Biochemist: A tryptophan lies on a sheet of the target, a DUF2262 domain-containing protein, with acidic loops nearby. Facing it is a 63-residue minibinder with two helices.

The target sequence is: MARFNFTQDPEEPDLWAAENVPAGDGRPPIHVMIQTDGEEPDSGASKVVKGIIDNLDDHILAAAEFLLDNYSYEHCKKLGIEDDQLLQEETAEAMAEKAVLRALWLFDEDGDGYELWFTLPWDPVHTYDVEFEDGAPVSCSVND

The starting binder is: RRSRASRRRIRERIFDRLKDIIFPPVIEEARARAERNPGGEKLYRMALDAYEEHQARRRRRRR

Computed backbone of the complex, before any changes:
Amino acid sequence: MARFNFTQDPEEPDLWAAENVPAGDGRPPIHVMIQTDGEEPDSGASKVVKGIIDNLDDHILAAAEFLLDNYSYEHCKKLGIEDDQLLQEETAEAMAEKAVLRALWLFDEDGDGYELWFTLPWDPVHTYDVEFEDGAPVSCSVND
Amino acid sequence: RRSRASRRRIRERIFDRLKDIIFPPVIEEARARAERNPGGEKLYRMALDAYEEHQARRRRRRR
Repeated sequence: MARFNFTQDPEEPDLWAAENVPAGDGRPPIHVMIQTDGEEPDSGASKVVKGIIDNLDDHILAAAEFLLDNYSYEHCKKLGIEDDQLLQEETAEAMAEKAVLRALWLFDEDGDGYELWFTLPWDPVHTYDVEFEDGAPVSCSVND
Repeated sequence: RRSRASRRRIRERIFDRLKDIIFPPVIEEARARAERNPGGEKLYRMALDAYEEHQARRRRRRR
């Protein structure tokens, strides 16, 4: 696994980010962010991130169940979106294929809680953030 | 454990950061689709409006 180069956010001292982190073949690189108390993340945080990325397919599929709660075929059709951009089936597998992972946010360096942030092809204005606890998804919220 | 206010502040900053990095190419993609397909114009206009509002809000907060 590649070594992460976290840099402190210039406007938020408690936020550290690594950009362009490889997320597997066929996926764009992601941004990995860690919340700290202003201190630089240590090697333990890198190990937590590596563990999540090494199991990313499973994480994304599990997250997709929660992303489905925010999917409405009828709403998308009212927006003029064509069927080829929409889910062919309303299943976790189909959602996982369409959702684009953009970021991982660790709430702390121990990795007890984190979020995966997605964009969806039919919604260019929001991120969809799936919170994980103990390695399992527990909720999805929408940022605007 | 971090406070709720701290988590909300961090979330807002993450979203602002992602908007500046991820959404310009997403908007460009929506524009290209709208040129090929008349049904896509609404999606493109939605994306533009949201991003311009984001930039306006960011200007008001930046000091």

What kind of evidence do we have?

Structural biologist: Every structure and binding outcome here is computed, not measured. Each design mutates the reference, meaning the best binder so far, and is compared with it.

Biochemist: Take R17K+G40A+H54F. Binder R17, in helix 1, forms salt bridges with target D9 and E19, while G40 and H54, in helix 2, make no lasting contact. Is binding gained or reduced?

Structural biologist: Gained, in the prediction, so this becomes the reference. K17 keeps the bridge to target D9, A40 meets target G80, and F54 has no steady partner. Binder K19 also gains a hydrogen bond to the backbone of target D144. No single mutation can take the credit.

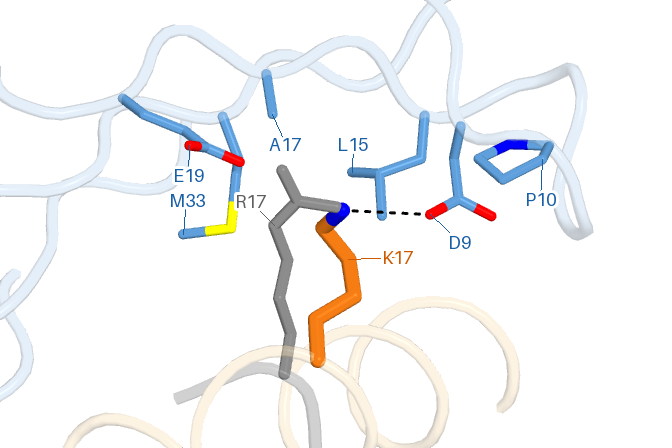
R17K near target D9 and E19, with the old side chain gray, the new one orange and target residues blue. The close-ups each come from a single predicted structure, whose polar contacts are dashed; the text counts only contacts that most of the models share.

Biochemist: Binder R13 lies along target D9, E11 and E12, pairing with the first two, and L43 in helix 2 touches target L79 and P124. Is this binder improved by R13L+L43M?

Structural biologist: It appears not; predicted binding worsens. L13 touches only target E12, and M43 only target P124. Losing polar bonds to the acidic loop may hurt, though the methionine could also be responsible.

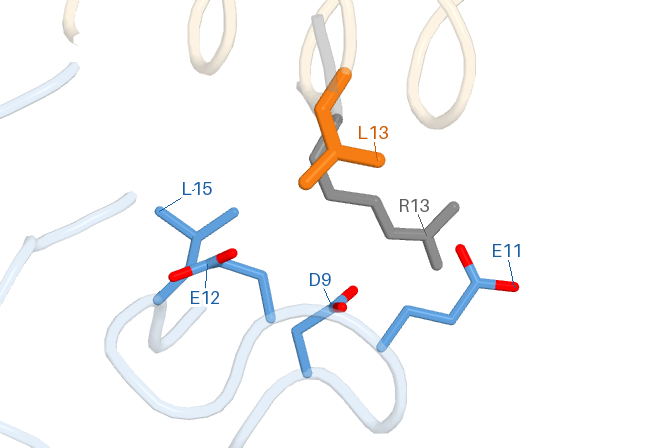
R13L beside target D9, E11 and E12.

Biochemist: Binder R9 pairs with target E12 and D14, N37 in the connecting loop hydrogen-bonds to the backbone of target G80, and G39 grazes target K78 to G80. Does R9T+N37S+G39L undermine what the reference does well?

Structural biologist: Yes, it undermines modelled binding. T9 and S37 have no stable contacts, L39 rests on target I81, and the binder shifts. Either the lost polar links or the added bulk could explain it.

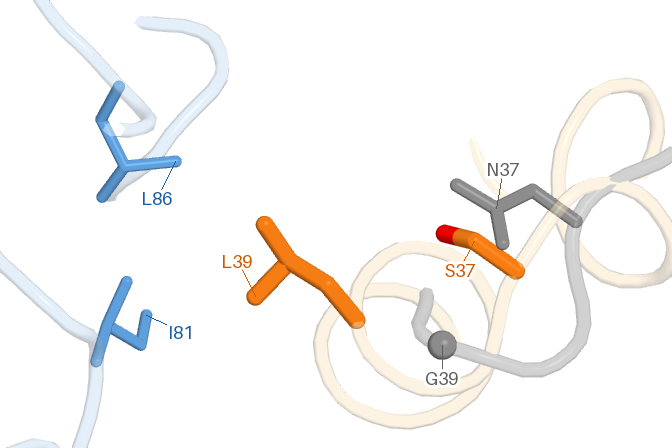
G39L+N37S near target I81 and L86, with the old binder laid onto the new pose.

Biochemist: Binder R1 pairs with target D14 and touches target D37, L18 sits on target strand residues H31 and M33, and G39 makes only glancing contact. How would you characterise R1H+L18M+G39S?

Structural biologist: Neutral: predicted binding is unaltered, so the reference stays. H1 brushes target D108, M18 keeps target M33, and S39 hydrogen-bonds to target D84 and Q85. Gains and losses may cancel.

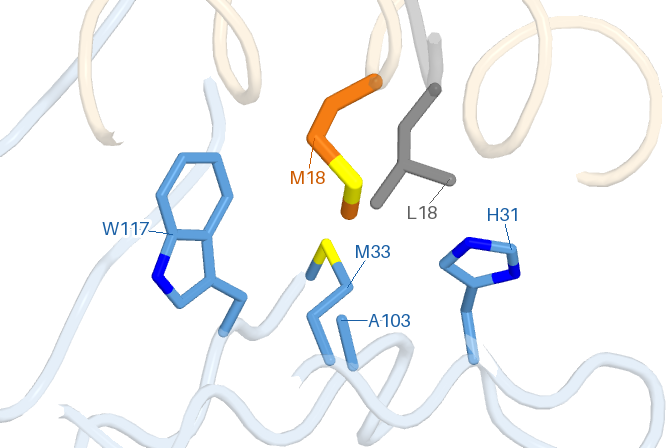
L18M among target H31, M33 and W117.

Biochemist: Binder S6 hydrogen-bonds to target Q35, while R7 lies on target W105 and F107 and pairs with target E131. Is binding better with S6D+R7H?

Structural biologist: No, it is predicted to be about the same. D6 hardly reaches target Q35, and H7 keeps the aromatic contacts without the salt bridge. Those polar bonds seem dispensable.

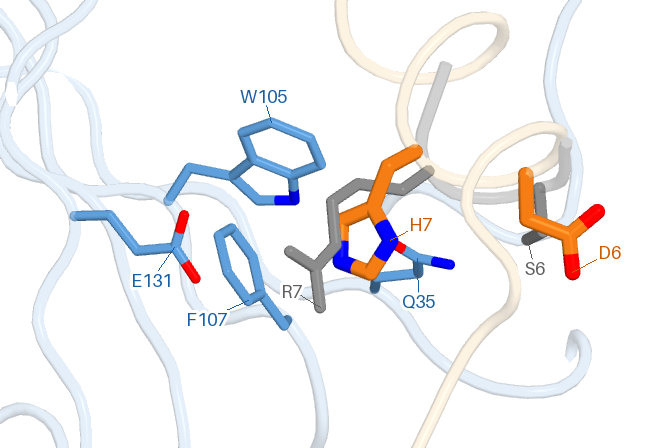
S6D+R7H with target Q35, W105, F107 and E131.

Biochemist: Does binding survive R13Y+L18E intact? That replaces the arginine paired with target D9 and E11 and the leucine on target H31 and M33.

Structural biologist: Yes, intact in the prediction, though the reference stays. Y13 lies along the acidic loop and hydrogen-bonds to target D9. E18 hydrogen-bonds to target H31 and touches target M33 and W117. Position 13 may manage without a charge if it can still donate a hydrogen bond.

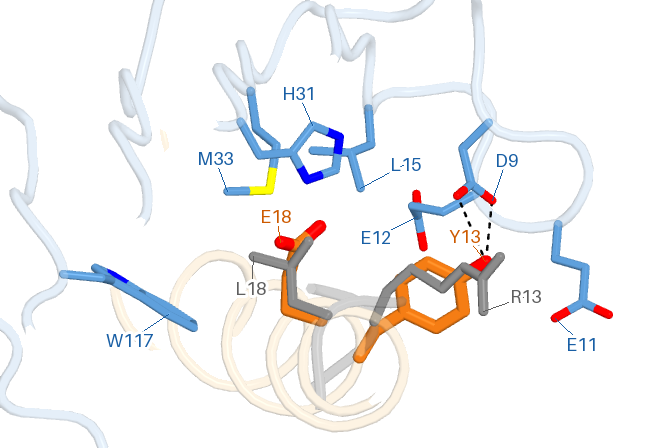
R13Y+L18E with target D9, E11, H31 and M33.

Biochemist: Binder I10 touches target E12, Q35 and W105, and K42 in helix 2 has no regular partner. Is binding gained or reduced with I10F+K42R?

Structural biologist: Gained, as computed, and this is the new reference. The binder shifts, and F10 keeps the isoleucine's partners while adding target D14 and L15. R42 hydrogen-bonds to the backbone of target L79. The larger ring plausibly fills the space between loop and sheet better, but this design does not separate the mutations.

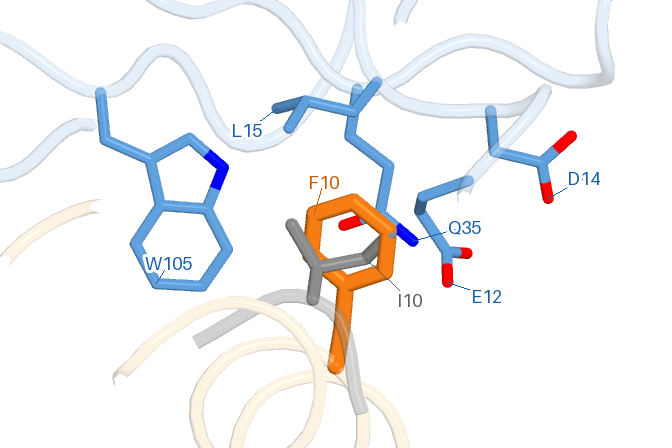
I10F among target E12, D14, L15, Q35 and W105.

Biochemist: F10H+R11L+L18F changes that ring, along with R11, which lies on target W105 and W117 and pairs with target E115, and L18, now on target M33 and W117. Is the binder improved?

Structural biologist: It appears not; modelled binding worsens. H10 only skims the target, and L11 retains just target W105. F18 reaches target H31, R102, A103 and W117, but that probably cannot offset the lost packing and salt bridge.

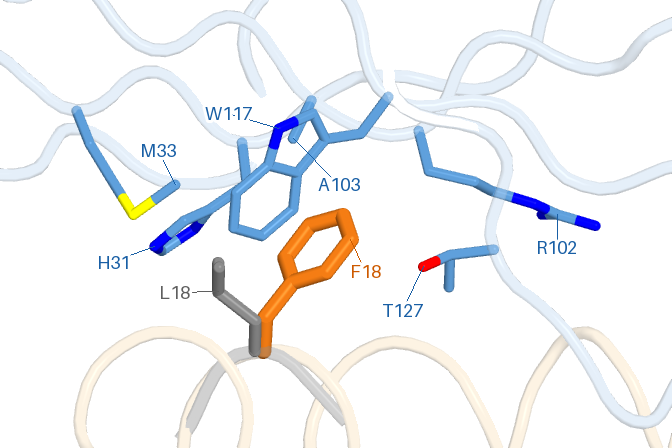
L18F near target H31, R102, A103 and W117.

Biochemist: Binder I22 touches target R102 and T127, F23 covers target P124 through T127, and A50 in helix 2 meets target V125. Does I22V+F23Y+A50E undermine the reference?

Structural biologist: Yes, predicted binding falls. V22 loses target T127, Y23 keeps only faint contact, and E50 still meets target V125. A shorter side chain, an added hydroxyl or a charge beside valine could each spoil this largely nonpolar fit.

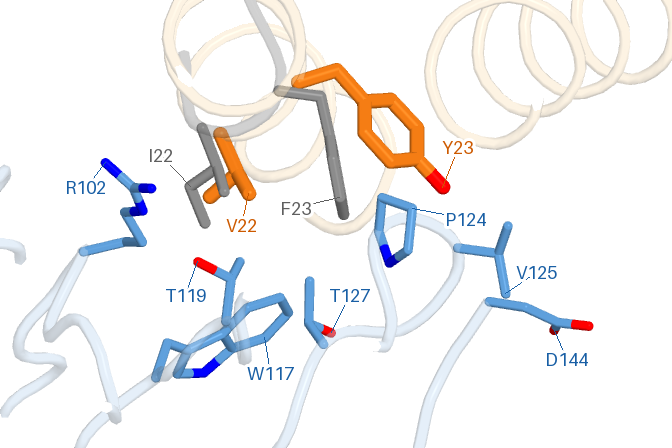
I22V+F23Y with target R102, P124, V125 and T127.

Biochemist: Binder F15 rests against target W117, N143 and D144, and A50 against target V125. Characterise the effect of F15Q+A50L.

Structural biologist: Unfavourable: computed binding suffers. Q15 scarcely reaches target W117 and N143, while L50 keeps target V125. Lost aromatic packing is a likely cause, although both designs that enlarge A50 fare worse, so size there may matter too.

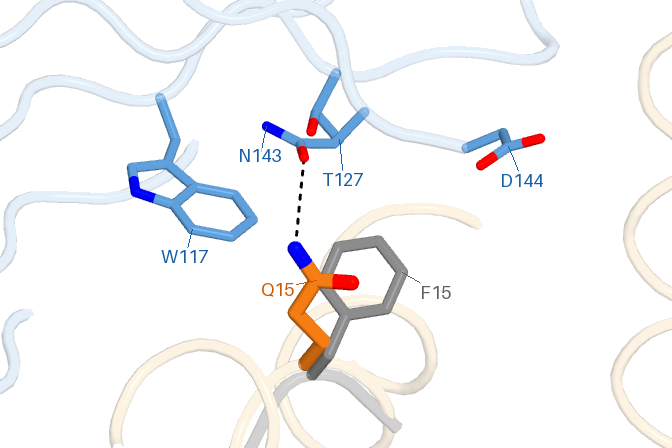
F15Q beside target W117, N143 and D144.

Biochemist: Binder R7 and R11 both lie on target W105, pairing with target E131 and E115 respectively. Does the binder bind better with R7Y+R11Y?

Structural biologist: No, it is expected to bind worse. Y7 hydrogen-bonds to the backbone of target F107 and Y11 to target E115, but the salt bridges disappear. Arginine can lie flat on a ring while pairing with an acid. Since histidine is tolerated at position 7, I suspect the charge at 11 matters more.

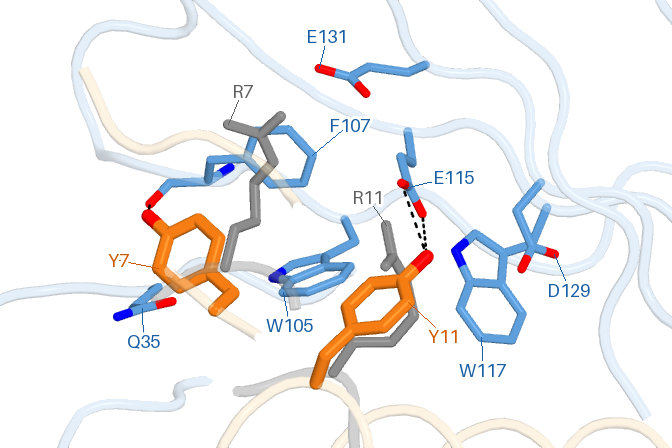
R7Y+R11Y with target W105, F107, E115 and E131.

Biochemist: K17R+A40G+R42K restores three starting residues. At present, K17 pairs with target D9 and E11, A40 touches target Q85, and R42 bonds to the backbone of target L79. Does binding survive intact?

Structural biologist: Yes, intact as modelled, and the reference is kept. R17 and K42 make the same polar bonds, while G40 nearly loses target Q85. This design differs from the start only by I10F+H54F, which points to F10 rather than R42 as the source of their joint gain. The contacts explain no role for F54.

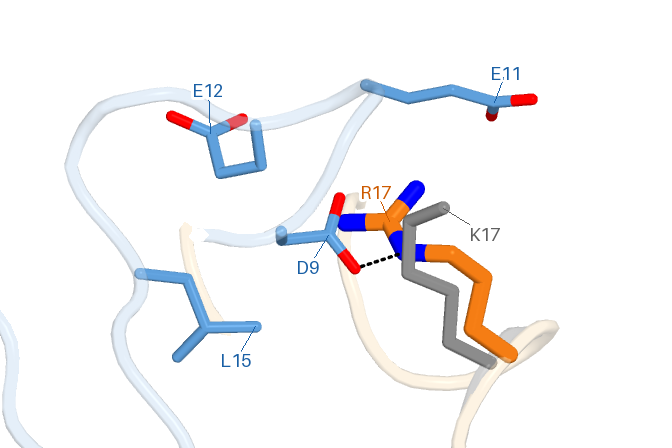
K17R beside target D9 and E11.

Biochemist: Binder I14 touches target L15, and L43 nestles among target I81, Q85, W122 and P124. Is binding gained or reduced with I14W+L43M?

Structural biologist: Reduced, and the predicted loss is large. W14 adds target D9, M43 loses target Q85, and binder F10 parts from target E12 and D14. The tryptophan may crowd F10, one helical turn away. However, L43M now appears in two weaker designs and may share the blame.

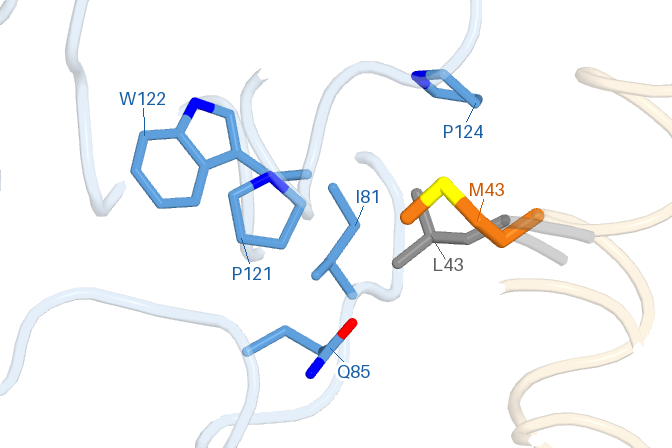
L43M among target I81, Q85, W122 and P124.

Biochemist: Binder F10 spans from the acidic loop to target W105, R13 now pairs with target E12, and I14 meets target L15. Is the binder improved by F10L+R13G+I14F?

Structural biologist: It appears not; predicted binding drops. L10 keeps only target Q35 and G13 loses contact, although F14 reaches target L15, M33, W105 and W117. A ring at 14 apparently cannot repay those losses, and glycine may also destabilise the helix.

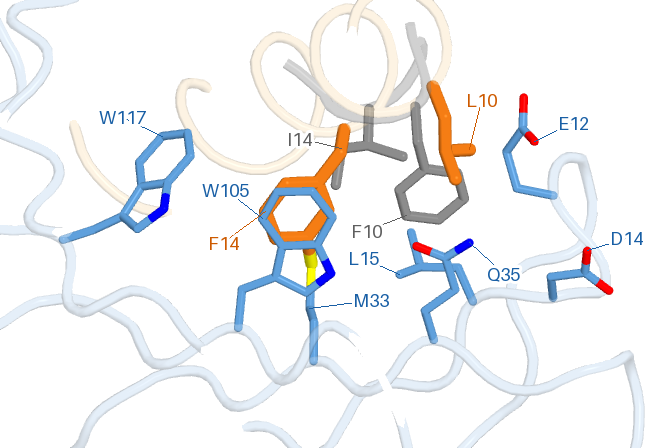
F10L+I14F with target L15, M33, Q35 and W105.

Biochemist: Binder R7 and F10 share target W105, with R7 also on target F107 and E131. Does R7N+F10D undermine what the reference does well?

Structural biologist: Yes, in the prediction it does. N7 retains only target F107, and D10 makes no sustained contact. Aspartate lacks the ring's broad surface and is probably repelled by target E12 and D14.

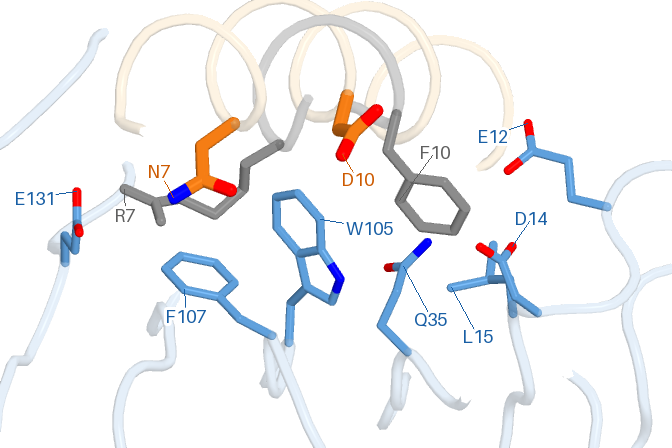
R7N+F10D with target E12, D14, W105 and F107.

Biochemist: Binder R4 forms a salt bridge with target E133, as K17 does with target D9 and E11. What is the effect of R4K+K17N?

Structural biologist: Neutral: computed binding is essentially unaltered, and the reference stands. K4 merely brushes target E133, and N17 target D9. These bridges seem to add little, perhaps because water competes for the charges.

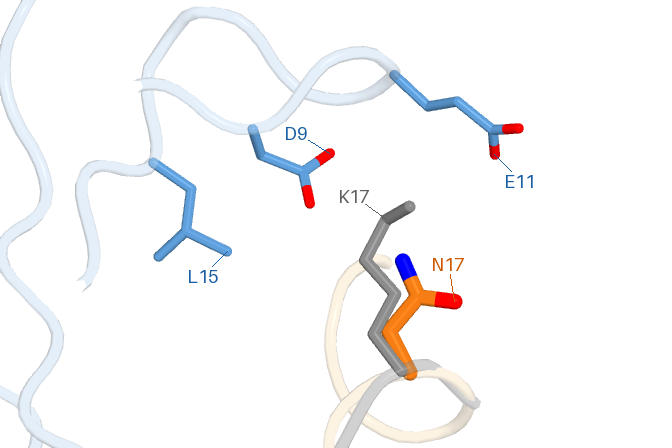
K17N near target D9, E11 and L15.

Biochemist: Binder R11 engages target W105, W117 and E115, G39 grazes target E82 and Q85, and L43 sits among target I81, Q85, W122 and P124. Is binding better with R11K+G39N+L43I?

Structural biologist: No, about the same by prediction, so these are not carried forward. K11 keeps the arginine's partners and adds a bridge to target D129, N39 hydrogen-bonds to target D84, and I43 keeps the leucine's contacts. A long cation at 11 and a branched hydrophobic residue at 43 seem sufficient.

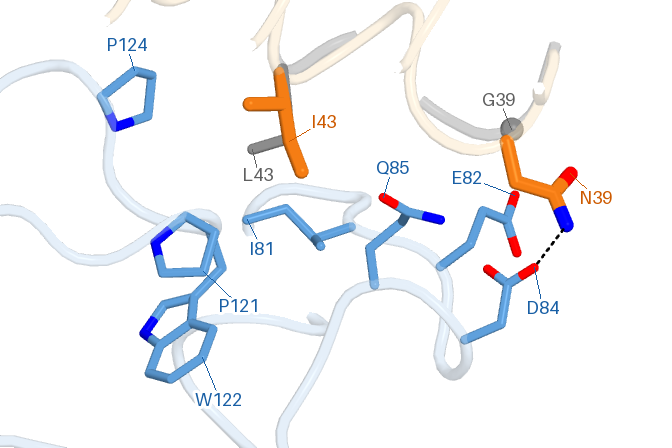
G39N+L43I with target I81, D84, W122 and P124.

Biochemist: Binder R1 now only skims target D108, and A40 touches target Q85. Does binding survive R1Y+A40L intact?

Structural biologist: No, modelled binding weakens. Y1 gains a backbone hydrogen bond with target D108 and touches target D112, and L40 stays on target Q85. But binder N37 loses its bond to target D84, and R42 its contact with target G80, so the leucine may disturb its neighbours' fit.

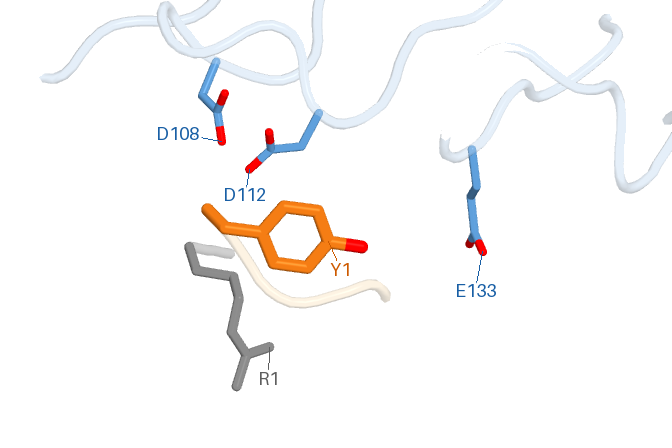
R1Y near target D108, D112 and E133.

Biochemist: Which design is best overall?

Structural biologist: The one carrying I10F+R17K+G40A+K42R+H54F. It is predicted to bind far better than the start, with a confidently modelled interface.

Its sequence is: RRSRASRRRFRERIFDKLKDIIFPPVIEEARARAERNPGAERLYRMALDAYEEFQARRRRRRR

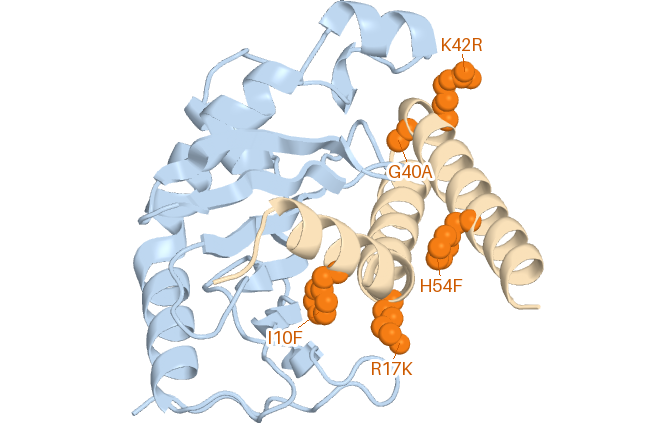
The whole final complex, with the target pale blue, the binder pale orange and side chains that differ from the start as orange spheres.

Biochemist: What does this target want from a binder?

Structural biologist: The mutations come in groups, so individual preferences are inferences. The predictions favor a helix laid across target W105 and W117, with phenylalanine at binder positions 10 and 15 and arginine or lysine at 11 to reach target E115. Position 13 suits a side chain that can bond to the acidic loop, such as arginine or tyrosine. Around target P124 to T127, they favor keeping binder I22, F23 and a small A50, with leucine or isoleucine at 43.

Binder position 18 accepts varied chemistry, and the salt bridges from 4, 7 and 17 look optional. Predicted binding falls in designs that replace the phenylalanines at 10, 15 or 23, remove the charge at 11, enlarge 14 or 50, put leucine at 39 or 40, or put methionine at 43, so those are the mutations to avoid.